A nanobody against a bacterial acyltransferase

The starting design was a 120-residue nanobody that sat against a bacterial acyltransferase, possibly just one domain of the enzyme, using all three CDRs. The structures and binding changes described here all came from a prediction model, and none was measured.

Target sequence: MKCATGGGRRAGKDVYKTIHIKEKCWIGAEVLILPGVTIGKGCVVAAGAIVTTDVEENTMVAGVPARIIKRLPVL

Starting nanobody: QVKLQQSGGGLVQPGGSLRLSCAASESVSGFYEMGWYRQAPGNQRELVATIDILGNIEYADSVKGRFTISRDNAKNTVYLQMNNLEPGDTAVYYCNLRVYGLYGRVYDYWGQGTQVTVSS

In silico complex, binder last:
Amino acid sequence: MKCATGGGRRAGKDVYKTIHIKEKCWIGAEVLILPGVTIGKGCVVAAGAIVTTDVEENTMVAGVPARIIKRLPVL
Amino acid sequence: QVKLQQSGGGLVQPGGSLRLSCAASESVSGFYEMGWYRQAPGNQRELVATIDILGNIEYADSVKGRFTISRDNAKNTVYLQMNNLEPGDTAVYYCNLRVYGLYGRVYDYWGQGTQVTVSS
């Protein structure tokens, strides 16, 4: 009996989502960022925020789930 | 508890200059901004200028080009340089510290206010 197939892979590949944090961001302590989220350039993520969706550049977010607190000057 | 010590203010003739200072009694953790608001008799309190820990600055339109906010990180102090003062700048000026805490909480601390009077 020769070796089995290479491990009964599911029909498809695993899907991995990355986190992208662009330049000039300020990320507070105890922040949690979900897979697949992009945080745009020049953002502020306040401490304890849970970021569940993308954050547009030059934006401050806070809270659980994170919401826009204010827009920031363009860098 | 953070305390804000204001200094500066007083009486000045039109066209004159004043410099306001506001020192926080201790370092603040997290993201915050400091600045000034003012309130003249018969008016609501209005924003004058703010600066955050990243150096982002906002000015009221009425003071742009005449007022400059700056920060001395070593002293936990912000300054408002007020040039070319006009009678319309007469108000009580309040230092503000706004701290963005955990879970979206916002904490505002205020100084006791200082009178600025521009006498024609």

Numbering runs sequentially along each chain and follows no antibody scheme. In CDR1, the binder's F31 rested on target W26, V44 and M60, and its E33 formed a salt bridge with target K70. In CDR2, I53 and L54 lay against target W26, and N56 against target P73. In CDR3, Y100 covered target M60 and I69, and L102 met target A47. Each mutant was made from, and compared with, the best design so far, called the template.

The first mutant, G to Y at position 104, was expected to be a weaker binder. The glycine had only grazed target A62 and G63, and with tyrosine the complex could not be placed reliably. A large ring may not fit there.

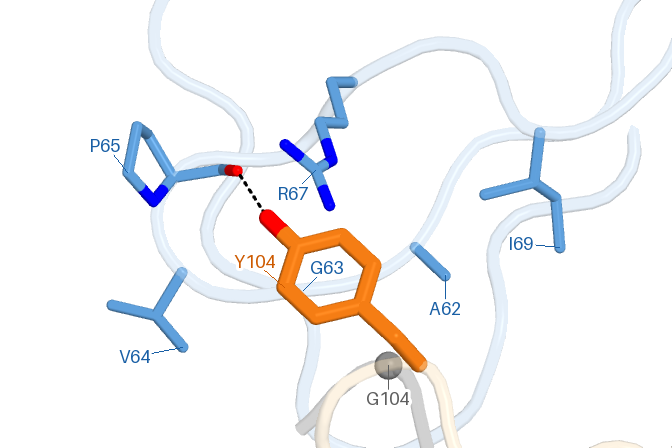
G to Y at position 104 near target A62, G63 and I69, with the old side chain gray, the new one orange and target residues blue. The close-ups each come from a single predicted structure, whose polar contacts are dashed; only those that persist from model to model count as bonds in the text.

With N to L at position 56, computed binding went down. The asparagine had rested on target P73, whereas the leucine mutant gave no dependable pose to interpret.

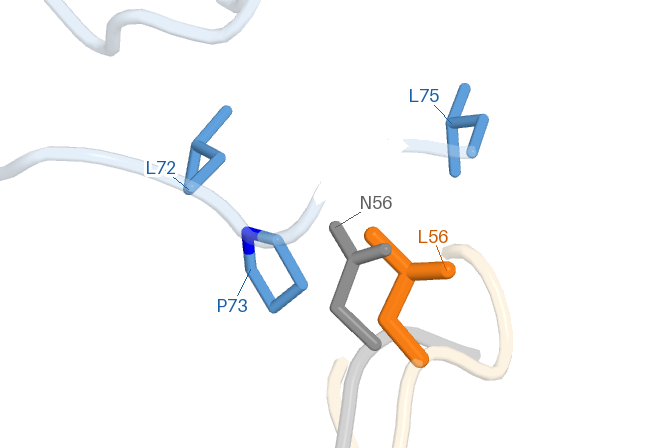
N to L at position 56 near target L72, P73 and L75.

N to R at position 56 raised computed binding. Arginine hydrogen-bonded to the backbone of target G42 and P73 and lay along target L72, P73 and L75. Its long aliphatic stem and hydrogen-donating tip probably suited this mix of nonpolar side chains and exposed carbonyls. The binder's E58 also gained contact with target P73, and its Y103 with target V64. This mutant became the template.

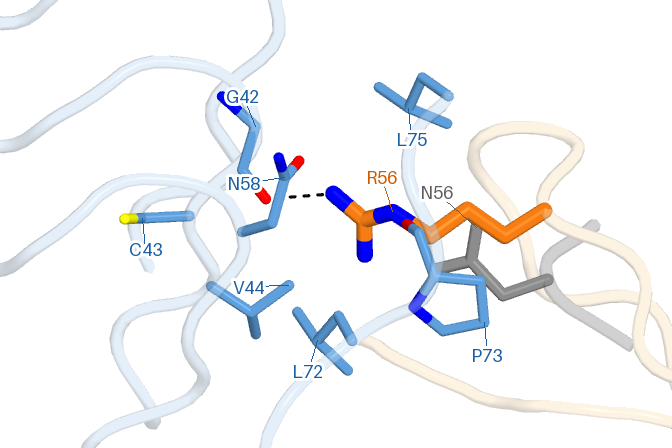
N to R at position 56 near target G42, L72, P73 and L75.

R to M at position 56, paired with Y to Q at position 103, was expected to be a much weaker binder. No trustworthy pose emerged. Methionine cannot donate arginine's hydrogen bonds, and glutamine lacks the ring of Y103, a residue that had contacted target G48 and V64 and bonded backbone to backbone with target A47. Either loss could have mattered.

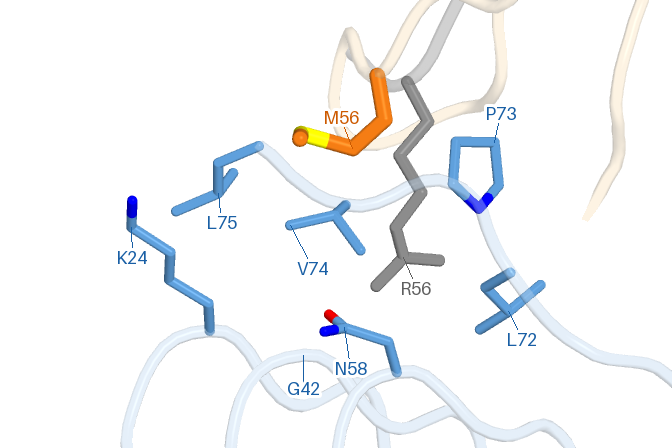
R to M at position 56 near target G42, L72, P73 and L75.

G to F at position 55 left computed binding about the same. Neither residue made lasting contact with the target, so the ring apparently had nothing to engage. The template kept glycine.

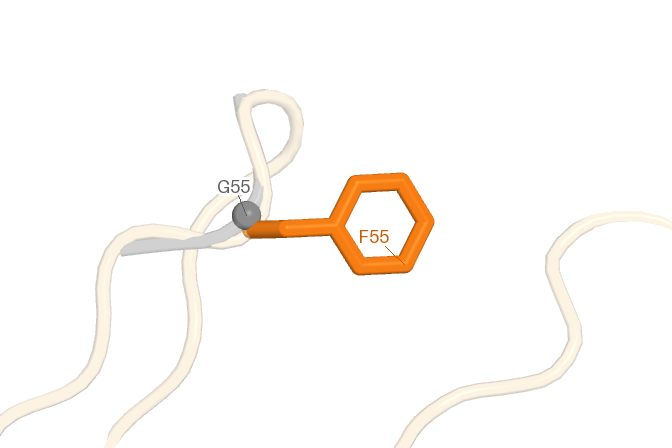
G to F at position 55, with no target residue close enough to draw.

Computed binding went up with G to L at position 30 and G to A at position 104. The leucine only brushed target W26 and A47, but alanine settled against target A62, which glycine had scarcely reached. The binder's Y103 lost its backbone bond to target A47 and its contact with target G48. The added methyl may have filled a small gap, and replacing glycines may have steadied the loops, but neither mutation was tested alone. Both entered the template.

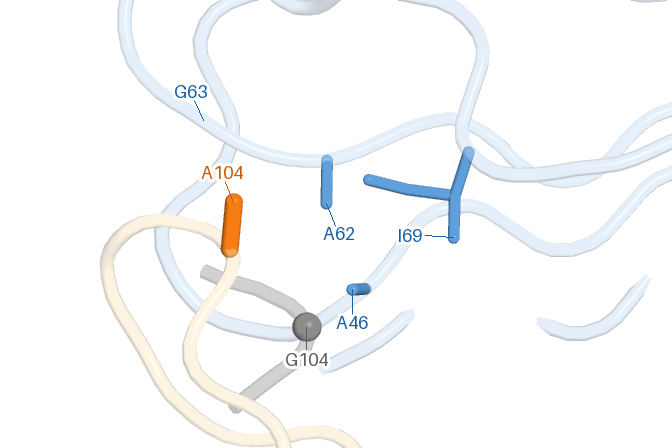
G to A at position 104 near target A46, A62, G63 and I69.

The mutant with L to Y at position 102 was expected to be a stronger binder. Leucine had contacted only target A47. Tyrosine spread across target E30, A47 and G48 and hydrogen-bonded to E30. A flat ring with a polar tip plausibly suited small residues bordered by an acid. The tyrosine was carried forward.

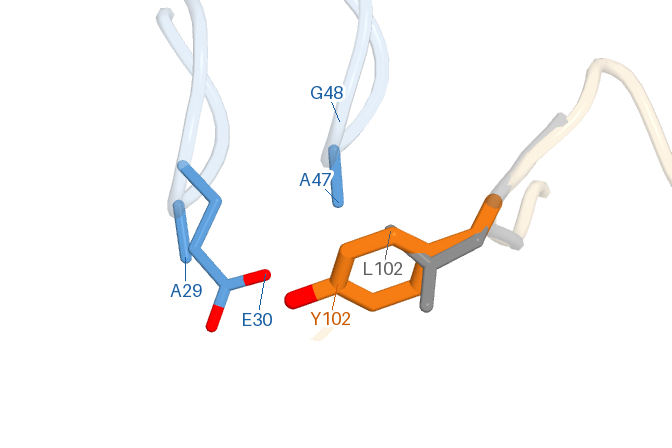
L to Y at position 102 near target E30, A47 and G48.

F to E at position 31, together with Y to F at position 100, sent computed binding sharply down. The glutamate hydrogen-bonded to target W26 and the backbone of target A47, and lay against target W26, V44 and A46, but lacked the old ring's contact with target M60. F100 covered target M60 and I69 as tyrosine had, while the binder's L54 traded target L75 for V44. Burying a charge in a hydrophobic patch was the likelier cost, though the pairing left that unproven.

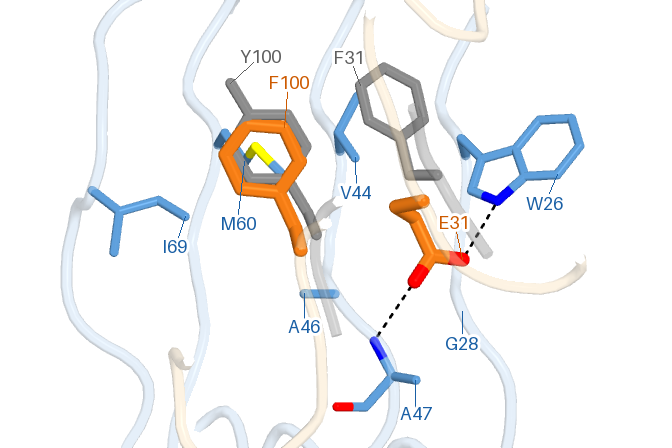
F to E at position 31 and Y to F at position 100 near target W26, V44, A47, M60 and I69.

Combining R to N at position 56 with Y to L at position 102 gave a far weaker predicted binder. Both mutations restored starting residues. Position 56 lost its hydrogen bonds to target G42, N58 and P73 and only rested on P73, while position 102 lost target E30 and G48. The binder's L54 and E58 also came away from target L75 and P73, respectively. This agreed with the earlier separate gains from arginine and tyrosine.

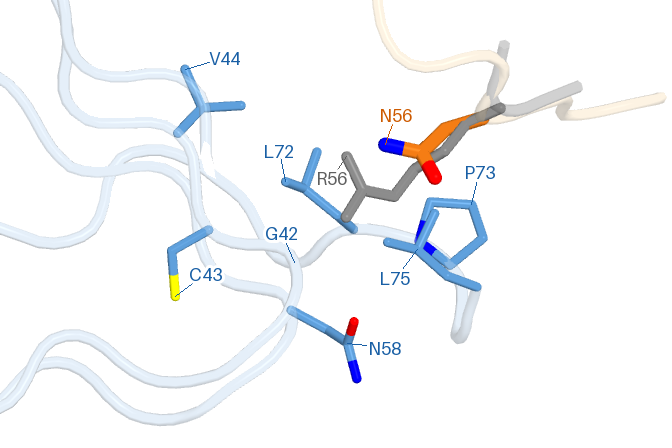
R to N at position 56 near target G42, N58, L72, P73 and L75.

For I to P at position 53 with Y to F at position 103, computed binding rose. Proline lay on target W26 as isoleucine had, and phenylalanine, like tyrosine, merely skimmed target A47 and G63. The contacts did not explain the gain or show which mutation produced it. The template took both.

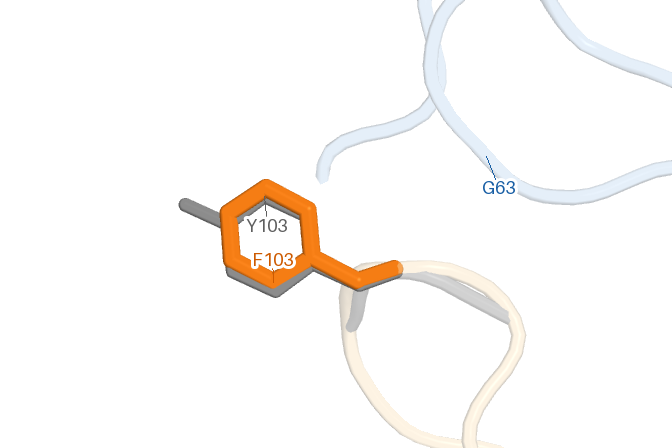
Y to F at position 103 near target G63.

R to Y at position 56 was expected to weaken binding greatly. Tyrosine kept a hydrogen bond to the backbone of target G42 and still lay on target P73 and L75, but lost the bond to P73 and the contact with target L72. A rigid ring with one hydroxyl apparently could not match arginine's flexible reach and multiple donors.

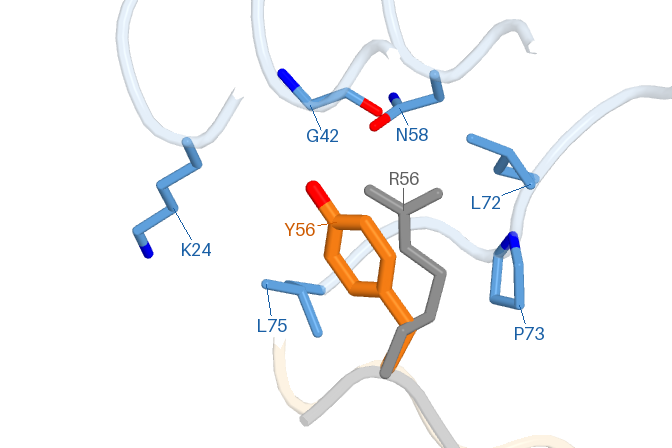
R to Y at position 56 near target G42, L72, P73 and L75.

Computed binding hardly moved with F to L at position 103. Both residues skimmed target A47 and G63, and leucine also brushed target V64, suggesting that this marginal contact did not need a ring. Phenylalanine stayed.

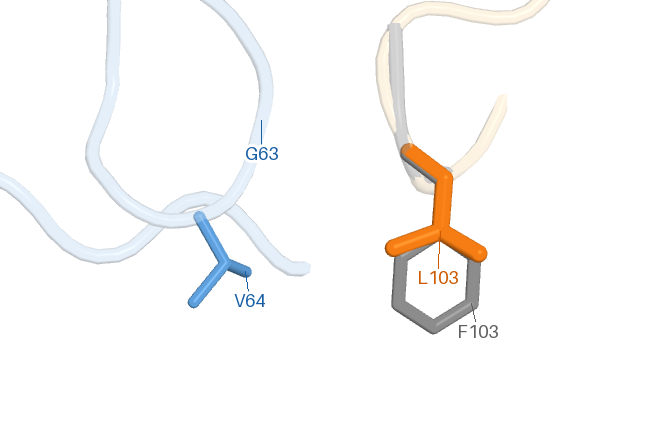
F to L at position 103 near target G63 and V64.

S to I at position 29 produced a much weaker predicted binder. Serine had only lightly touched target W26, and the mutant had no reliable pose. So slight a contact did not account for the drop, although a branched side chain might have disturbed the shape of CDR1.

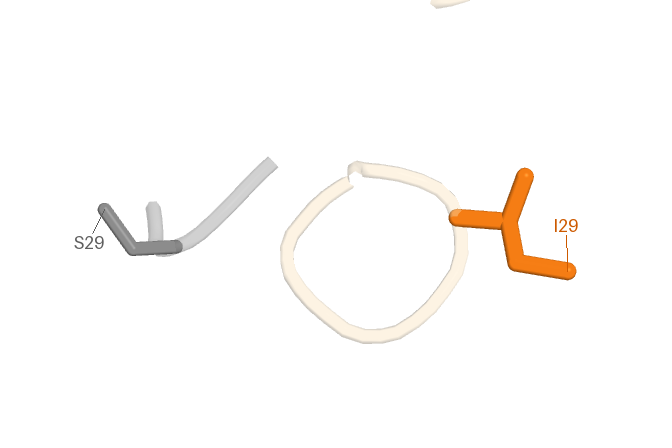
S to I at position 29, laid onto the template's pose, with no target residue close enough to draw.

The mutant carrying E to M at position 58 was expected to bind about as well as the template. Both side chains rested on target P73, so the charge seemed unimportant. The binder's Y100 gained a hydrogen bond to target K70 without evident benefit, and glutamate was retained.

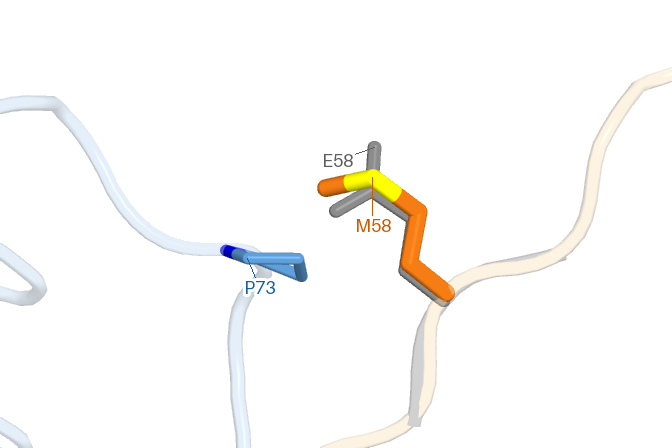
E to M at position 58 near target P73.

A to T at position 104 lowered computed binding. Threonine contacted target A62 as alanine had, and the binder's F103 gained contact with target V64, so no lost contact explained the result. Taken with the earlier tyrosine, it suggested that this spot had little tolerance for anything larger than a methyl.

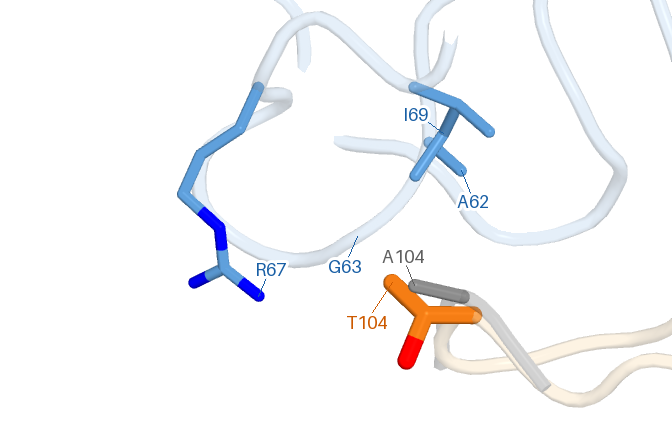
A to T at position 104 near target A62, G63 and I69.

With R to V at position 56 and E to M at position 58, the nanobody was expected to be a weaker binder. Valine stayed against target P73 and L75 but lost target L72 and the backbone hydrogen bonds, while methionine kept the contact with target P73. Because the methionine alone had been neutral, losing arginine was the probable cause.

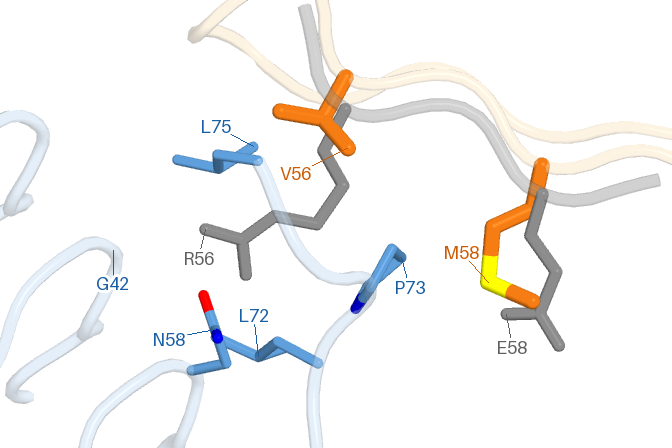
R to V at position 56 and E to M at position 58 near target G42, L72, P73 and L75.

The best design was therefore the template carrying L30, P53, R56, Y102, F103 and A104. It had a confidently predicted interface and was expected to be a far stronger binder than the start.

Final nanobody: QVKLQQSGGGLVQPGGSLRLSCAASESVSLFYEMGWYRQAPGNQRELVATIDPLGRIEYADSVKGRFTISRDNAKNTVYLQMNNLEPGDTAVYYCNLRVYGYFARVYDYWGQGTQVTVSS

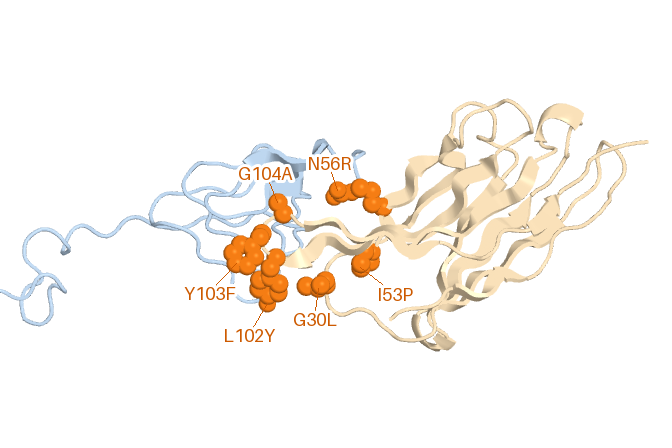
The whole final complex, with the target pale blue, the binder pale orange and side chains that differ from the start as orange spheres.

The predictions favored a hydrophobic center flanked by well-placed polar contacts. The best-supported choices were arginine at binder position 56, lying along target L72, P73 and L75 and bonding to the target backbone, and tyrosine at binder position 102, covering target A47 and G48 and bonding to target E30. At the center, the favored design kept the binder's F31 on target W26, V44 and M60, its P53 and L54 on W26, and its Y100 on M60. Its E33 salt bridge to target K70 persisted but was never tested. Binder position 104 appeared to want a small side chain such as alanine against target A62, while positions 55, 58 and 103 tolerated the single substitutions tried. The predictions argued against replacing R56, enlarging A104, putting isoleucine at position 29 and, less certainly, placing a charge at position 31.